Client: My target is a bacterial protein containing an N-acetyltransferase domain. The site spans an exposed strand, nearby helices and their adjoining loops.

Target sequence: MYDGELLNASIENEAGAVVAALNGHTWGGCCEVLNLWVHEDLRGAGVGSALMQAAEQEAVGRGCDQIVLWTHSFQAPKFYEKLGFQRLAPIPEYPIGHESIIYIKHLT

Starting nanobody: QVQLVESGGGLVQAGGSLRLSCAASGFVSNLLYLWWYRQAPGKEREWVAAIDLISGSTWYADSVKGRFTISRDNAKNTVYLQMNSLKPEDTAVYYCNVLKQLRTLKYRDYWGQGTQVTVSA

Backbone model:
């Protein structure tokens, strides 16, 4: 039997509002990051990297051997490459003029 | 909770230097990162510099690289921003912001009130 387990990380400000979040899950020894969002006021400072590192540590603790994620070329693909993700597969022209990209990071 | 107090701002001529301080008090355990931001009148807040409080690694915005340096005094729970070769475009209110881990995958950030830096031509 395969059981999925949510992997969600968040930063709240002092008023309790979420200002950054990572959403994903683990199952079958794999981690998938579904969403990473950082409030505009915090961008450029490495907050997204901090959340990705937290997710990686949790995935390793759960026994995962990889993280996979899906992004678009008009988003920030070089951000994931700087974190050690490898470009696995593209879907060209999805959407037109751009591509969707699958990234993987092996956690061995 | 964490309280942050910035200090060390003031008026300085172009080419001059200032050292800002961000002093943390209260429940200061599990602080992970400290960022410096600045905001000039009529402009959006922009990130300036950062330190990983566990590893000691630092990184900087391109506009300040080579001129600004972060250091830390662990005994005083204080982080410093040494600002050299100041330019009029560095004029802004400077804020520190820290990230505290509350529990696994749950974090809270805290902001200081800011300190004014004015660089005259």
């Amino acid at each position: 039997m395969y059981d999925g387990e949510l992997l969600n990380a968040s930063i709240e400000n002092e008023a309790g509002a979420v200002v950054a979040a990572l959403n994903g899950h683990t199952w079958g020894g794999c981690c998938e990051v579904l969403n990473l969002w950082v409030h505009e006021d915090l961008r450029g400072a490495g907050v997204g990297s901090a959340l990705m590192q937290a997710a990686e540590q949790e995935a390793v603790g759960r026994g995962c051997d990889q993280i996979v994620l899906w992004t678009h070329s008009f988003q920030a693909p070089k951000f994931y490459e700087k974190l050690g993700f490898q470009r696995l597969a593209p879907i060209p022209e999805y959407p037109i003029g751009h591509e969707s990209i699958i990234y993987i990071k092996h956690l061995t | 909770q964490v309280q942050l107090v910035e200090s060390g701002g003031g008026l300085v001529q172009a080419g001059g230097s200032l050292r800002l301080s961000c002093a943390a008090s209260g429940f200061v355990s599990n602080l992970l990162y400290l960022w410096w931001y600045r905001q000039a009148p009529g402009k959006e807040r922009e990130w300036v510099a950062a330190i990983d409080l566990i590893s000691g690694s630092t990184w900087y915005a391109d506009s300040v690289k080579g001129r600004f340096t972060i250091s830390r005094d662990n005994a005083k729970n204080t982080v410093y921003l040494q600002m050299n070769s100041l330019k009029p475009e560095d004029t802004a209110v400077y804020y520190c912001n820290v990230l505290k881990q509350l529990r696994t995958l749950k974090y809270r950030d805290y902001w200081g009130q800011g300190t004014q830096v004015t660089v005259s031509a």

Consultant: All structures and outcomes here are computed rather than measured, with binding changes reflecting how a structure prediction model rates each interface. Numbering is sequential along each chain, not an antibody scheme, and every mutation is in the binder.

Client: What does Ala50→Trp + Trp59→Leu do?

Consultant: In CDR2, binder Ala50 grazes target Ala45, and Trp59 hydrogen-bonds to that residue's backbone. The design ranks lower than the start. Trp50 finds no steady contact and Leu59 only brushes target Ala45. Leucine's side chain cannot donate a hydrogen bond, which may contribute.

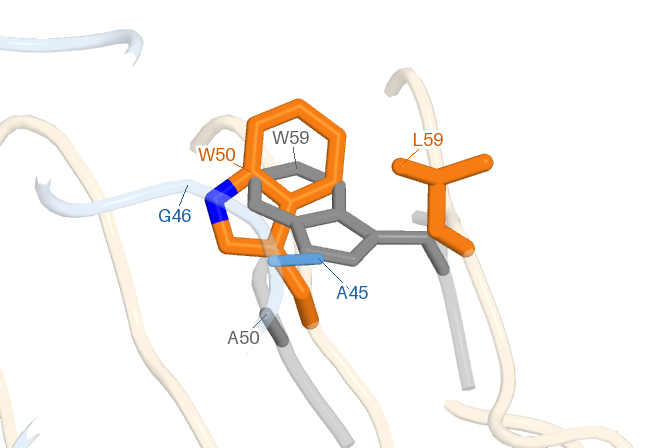
Ala50→Trp + Trp59→Leu near target Ala45 and Gly46, with old side chains gray, new ones orange and target residues blue. Each close-up shows one of several predicted models, with close polar atoms joined by dashes; some don't hold up in repeat predictions, and the text doesn't count them.

Client: And Asn97→His + Lys106→Arg?

Consultant: These CDR3 residues lightly touch target Leu42 and Ser10, respectively. The pair scores above the start and becomes the best design so far. His97 remains marginal, while Arg106 hydrogen-bonds to the backbone of target Asn8. That bond is a plausible cause, though neither mutation is isolated.

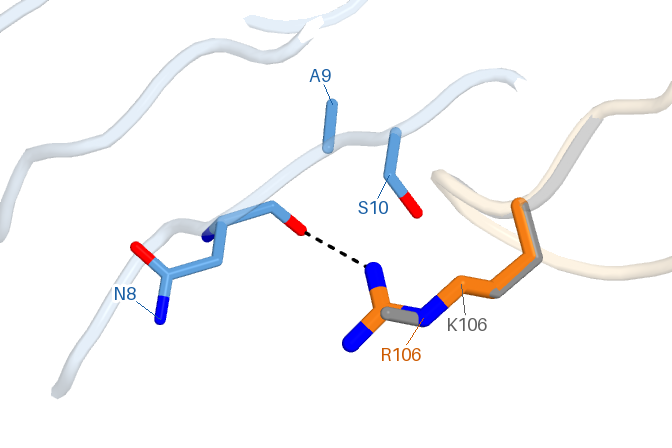
Lys106→Arg beside target Asn8, Ala9 and Ser10.

Client: What about Thr104→Ala + Asp109→Glu?

Consultant: In CDR3, Thr104 grazes target Glu58. Asp109 rests against target Ile11 and Asn13 and pairs its backbone with target Glu12. This ranks about level with the best design so far and is not kept. Ala104 has no steady contact, while Glu109 retains the backbone bond and trades target Ile11 for Val19, apparently an even exchange.

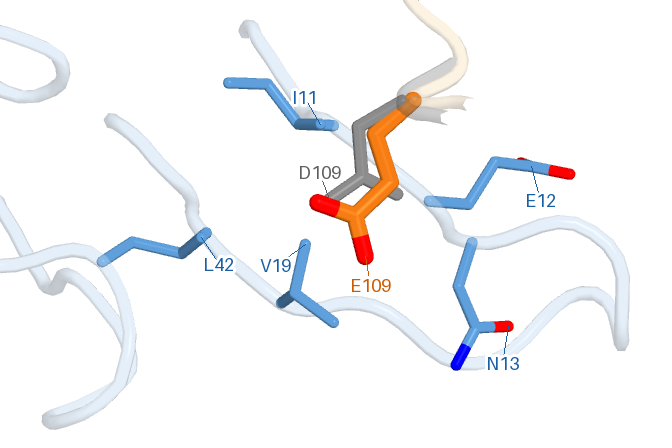
Asp109→Glu among target Ile11, Glu12, Asn13 and Val19.

Client: How does Ser55→Thr + Asp109→Phe fare?

Consultant: Ser55 in CDR2 has no stable contact, and Asp109 lies along target Ile11 to Asn13. The pair is expected to enhance affinity, and both carry forward. Thr55 stays uninvolved. Phe109 keeps the backbone bond and nestles among target Ile11, Val19, Leu42 and Val47, although neighboring binder residues lose some packing. A nonpolar ring probably suits this hydrophobic patch better than a carboxylate, which is costly to remove from water.

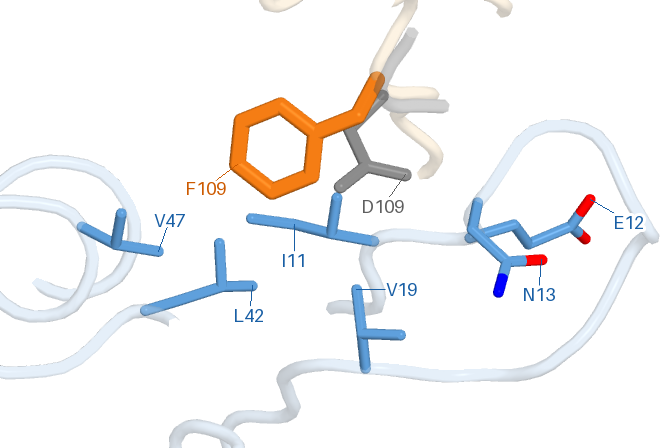
Asp109→Phe among target Ile11, Val19, Leu42 and Val47.

Client: What happens with Trp59→Met + Tyr110→Ser?

Consultant: Trp59 bonds to the backbone of target Ala45, and Tyr110 in CDR3 leans on target Glu14. This scores far below the best design so far. Met59 touches target Ala45 without the bond, and Ser110 hardly reaches target Glu14. Losing either aromatic could be responsible.

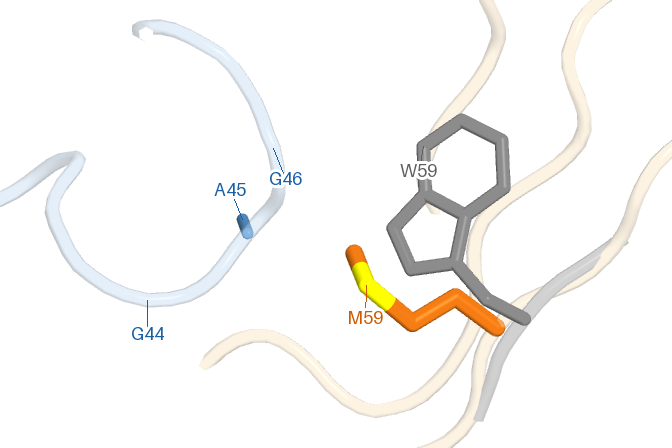
Trp59→Met beside target Gly44, Ala45 and Gly46.

Client: And Trp59→Tyr + Arg108→Lys?

Consultant: Trp59 supplies that same bond, while Arg108 in CDR3 forms a salt bridge with target Glu12. A large drop in affinity is predicted. Tyr59 has no steady contact, and Lys108 lies against target Glu12 to Glu14 without the bridge. Keeping aromaticity and charge seems insufficient when the geometry changes.

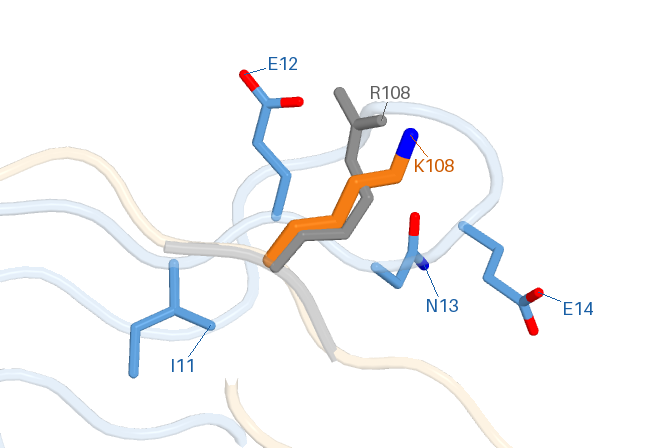
Arg108→Lys near target Glu12, Asn13 and Glu14.

Client: What of Tyr33→Ala + Phe109→Trp?

Consultant: Tyr33 in CDR1 contacts target Ala50 and hydrogen-bonds to target Gln53, while Phe109 covers the hydrophobic patch. The design ranks far lower. It cannot be placed reliably on the target, so lost helix contacts and crowding by tryptophan are only guesses.

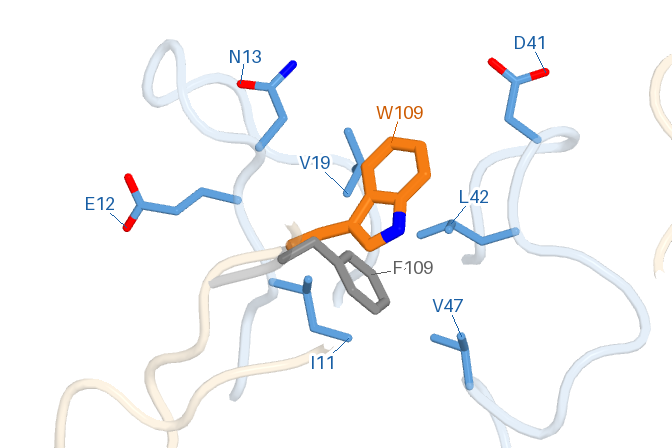
Phe109→Trp with target Ile11, Val19, Leu42 and Val47.

Client: How about Leu31→Met + Phe109→Ser?

Consultant: Leu31 in CDR1 has no steady contact, whereas Phe109 sits on the patch. These mutations are expected to hurt. Met31 remains uninvolved, and Ser109 keeps only the backbone bond. Binder Tyr37, Tyr107 and Trp111 gain contacts, but apparently cannot make up for the ring.

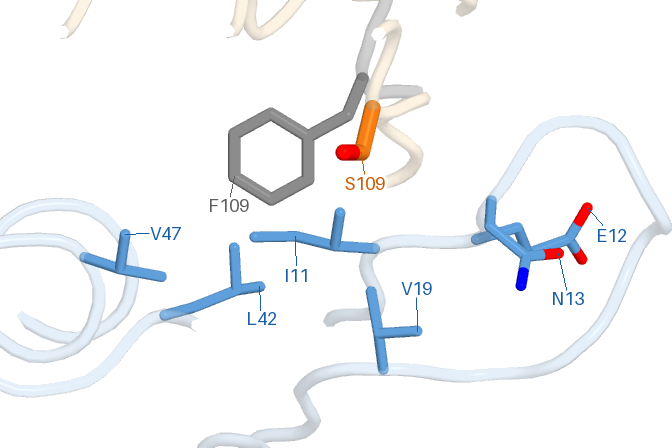
Phe109→Ser near target Ile11, Glu12, Val19 and Leu42.

Client: What does Thr104→Arg + Arg108→Glu give?

Consultant: Thr104 skims target Glu58, and Arg108 pairs with target Glu12. It scores below the best design so far. Arg104 gains a salt bridge to target Glu58, but Glu108 puts negative charge beside target Glu12. Turning that attraction into repulsion probably outweighs the new bridge.

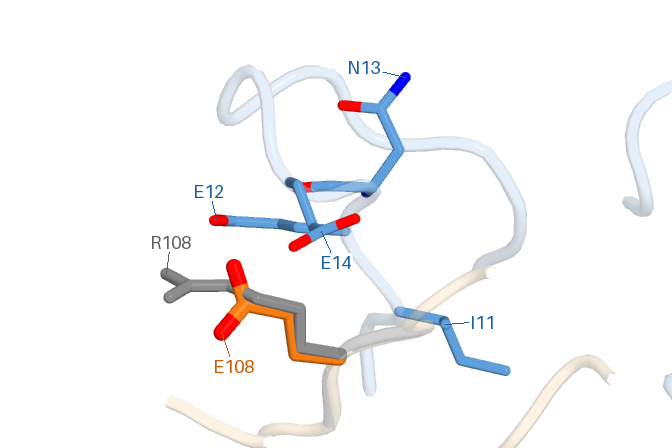
Arg108→Glu beside target Glu12 and Glu14.

Client: And Leu99→Tyr + Leu105→Tyr?

Consultant: In CDR3, Leu99 touches target Ile11. Leu105 tucks between target strand residues Leu7 to Ala9 and target helix residues Ala54 and Glu58, its backbone bonded to target Ser10. The pair is expected to reduce affinity sharply. No dependable arrangement emerges, though either ring may be too bulky.

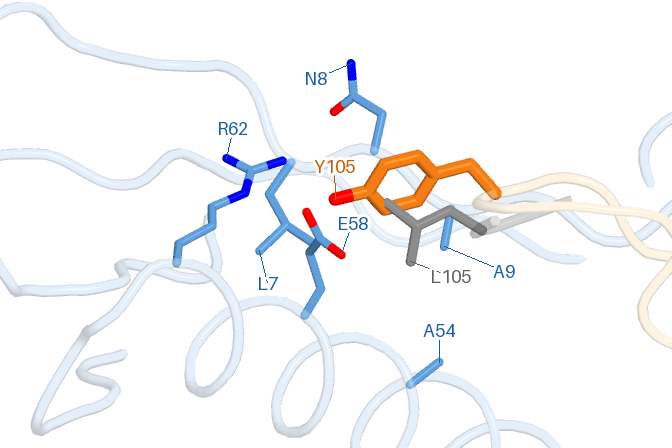
Leu105→Tyr laid onto the earlier design's pose, near target Leu7, Ala9, Ala54 and Glu58.

Client: What about Val28→Thr + Thr104→Ile?

Consultant: Val28 in CDR1 has no lasting contact, and Thr104 just reaches target Glu58. Predicted affinity is essentially unchanged, and neither is kept. Thr28 and Ile104 are just as peripheral, which probably explains it.

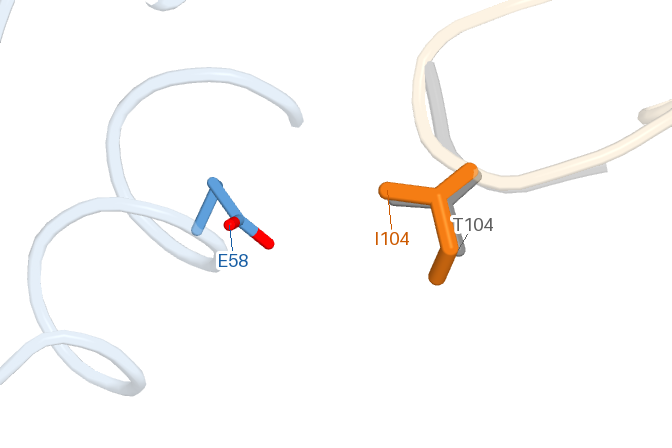
Thr104→Ile beside target Glu58.

Client: How does Leu105→Gln + Phe109→Leu do?

Consultant: Leu105 occupies the target's cleft between strand and helix, and Phe109 its hydrophobic patch. This ranks far lower, with no trustworthy placement. A polar amide in the cleft or less coverage of the patch could be costly, but there are no reliable contacts to check.

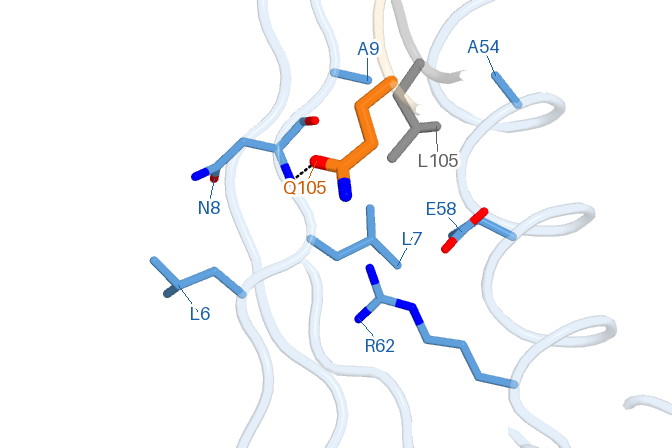
Leu105→Gln with target Leu7, Ala9, Ala54 and Glu58.

Client: And Trp35→Leu + Tyr110→Phe?

Consultant: Trp35 in CDR1 presses against target Ala45 and Val47 and hydrogen-bonds to the former's backbone. Tyr110 meets target Glu14. The design scores far below the best design so far. Phe110 retains its contact, but Leu35 only touches target Ala45, and Phe109 loses target Val19. The missing indole seems the likelier cause, although the tyrosine hydroxyl may also matter.

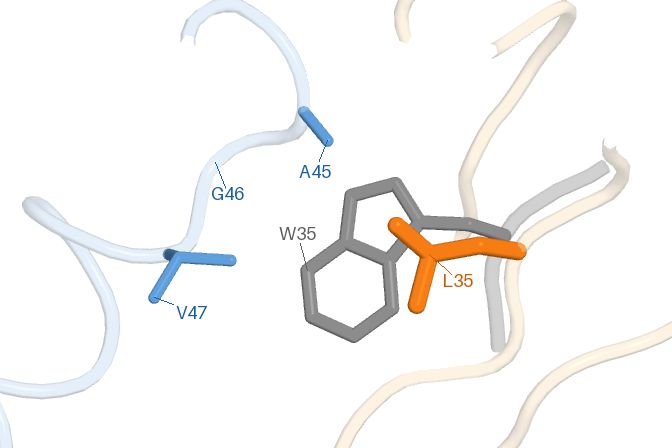
Trp35→Leu near target Ala45, Gly46 and Val47.

Client: What happens with Thr58→Ala + His97→Asn?

Consultant: Binder Thr58 in CDR2 has no steady contact, and His97 brushes target Leu42. This ranks higher and becomes the best design so far. Neither new residue steadily touches the target, so contacts do not explain the gain. Asn97 is the original residue, suggesting that histidine is unnecessary for the earlier improvement.

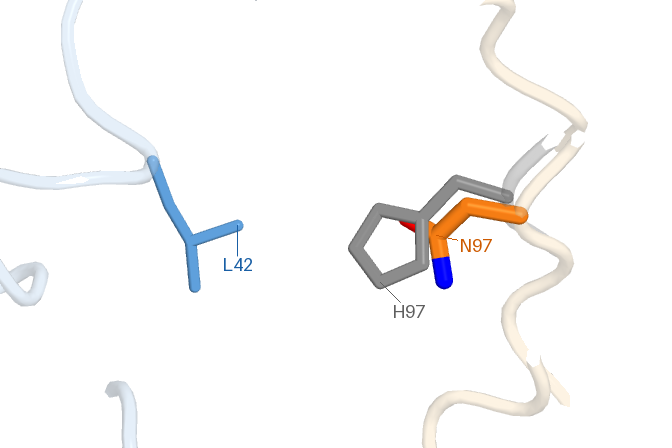
His97→Asn near target Leu42.

Client: How about Leu105→Ile + Phe109→Tyr?

Consultant: Leu105 contacts target Leu7 to Ala9 and Glu58, while Phe109 still covers the patch. The pair is expected to hurt badly, and the complex is too uncertain for contacts to be read. Isoleucine's branching near the backbone might fit poorly, or tyrosine might bury an unpaired hydroxyl.

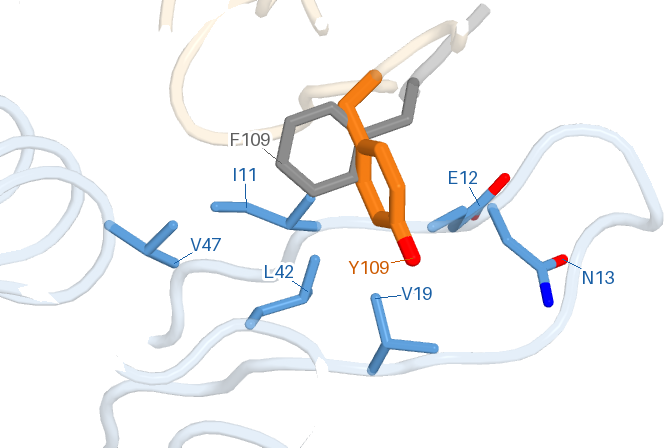
Phe109→Tyr with target Ile11, Val19, Leu42 and Val47.

Client: And Ala50→Ser + Thr104→Leu?

Consultant: Binder Ala50 and Thr104 make glancing contact with target Ala45 and Glu58, respectively. The design ranks lower. Ser50 stays marginal and Leu104 now rests against target Glu58, so the contacts offer no clear reason.

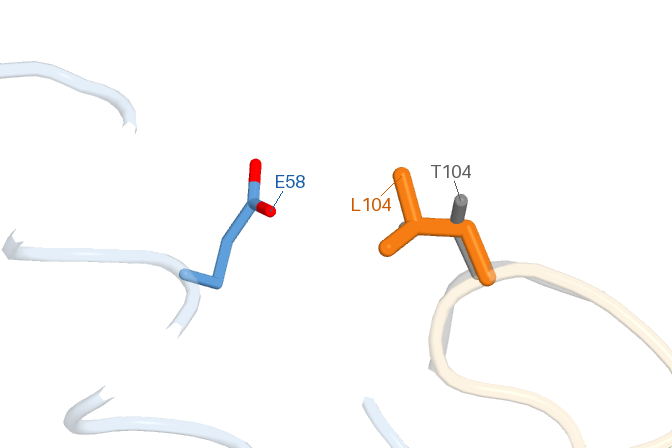
Thr104→Leu beside target Glu58.

Client: What does Trp35→Met + Tyr110→Leu do?

Consultant: Trp35 holds target Ala45 and Val47, and Tyr110 lies on target Glu14. Predicted affinity falls steeply. Leu110 keeps its contact and Met35 touches target Gly46 and Val47, but binder positions 35 and 59 both lose their bonds to target Ala45. New contacts elsewhere apparently cannot compensate for that looser hold on the loop.

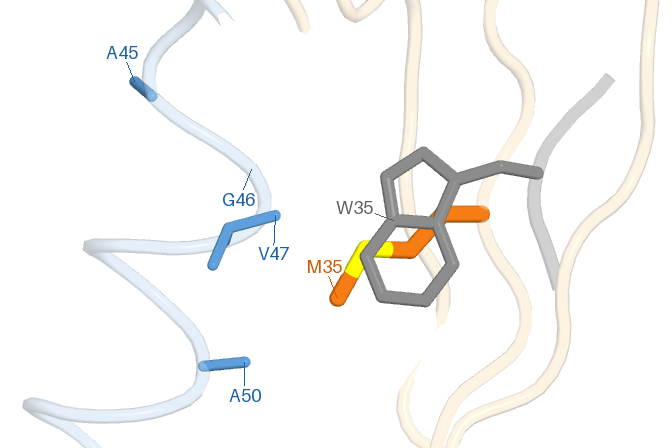
Trp35→Met near target Ala45, Gly46, Val47 and Ala50.

Client: What about Arg106→Lys + Phe109→Ser?

Consultant: Arg106 bonds to the backbone of target Asn8, and Phe109 spans the patch. This scores below the best design so far. Lys106 bonds to target Ser10 instead, while Ser109 retains only its backbone bond. Both designs with Ser109 rank lower, which points toward the lost hydrophobic packing.

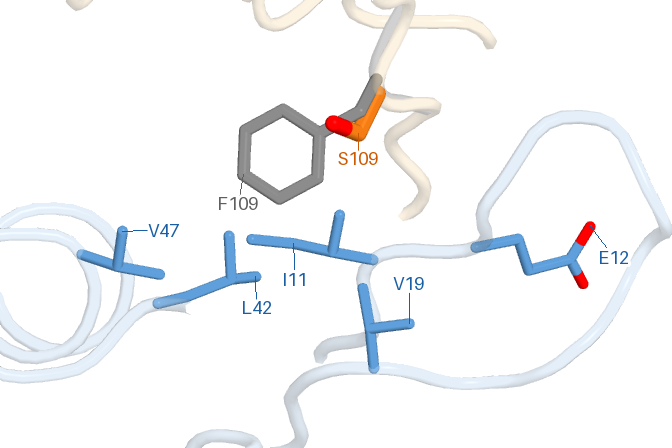
Phe109→Ser among target Ile11, Val19, Leu42 and Val47.

Client: Which design is best overall?

Consultant: The one carrying Ser55→Thr + Thr58→Ala + Lys106→Arg + Asp109→Phe. It ranks far higher than the start, and its interface is confidently predicted.

Final sequence: QVQLVESGGGLVQAGGSLRLSCAASGFVSNLLYLWWYRQAPGKEREWVAAIDLITGSAWYADSVKGRFTISRDNAKNTVYLQMNSLKPEDTAVYYCNVLKQLRTLRYRFYWGQGTQVTVSA

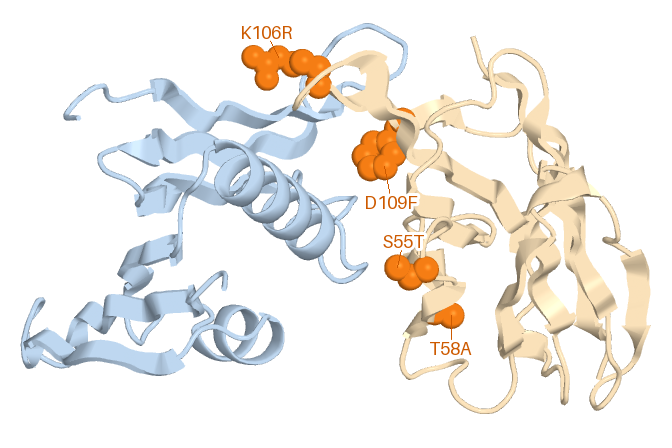
The whole final complex, with the target pale blue, the binder pale orange and side chains that differ from the start as orange spheres.

Client: So what does this target want from a binder?

Consultant: The predictions favor a CDR3 that pairs with the target's strand, through backbone bonds from binder positions 105, 107 and 109 to target Ser10 and Glu12. Along it, they favor leucine at 105 for the cleft and phenylalanine at 109 for the hydrophobic patch, with Leu99 and Tyr107 against target Ile11. Arg106 reaches the backbone of target Asn8, Arg108 complements target Glu12, and Tyr110 rests on target Glu14.

They also favor tryptophans at binder positions 35 and 59, both donating hydrogen bonds to the backbone of target Ala45. Framework Trp47 packs against the same loop, and Tyr33 meets the adjoining target helix.

Designs rank lower when they replace Trp35 or Trp59, place an acid beside target Glu12, or alter Leu105 or Phe109, even conservatively. Added contacts at binder position 104 bring no evident benefit. Because the mutations come in pairs, each single-position preference remains an inference.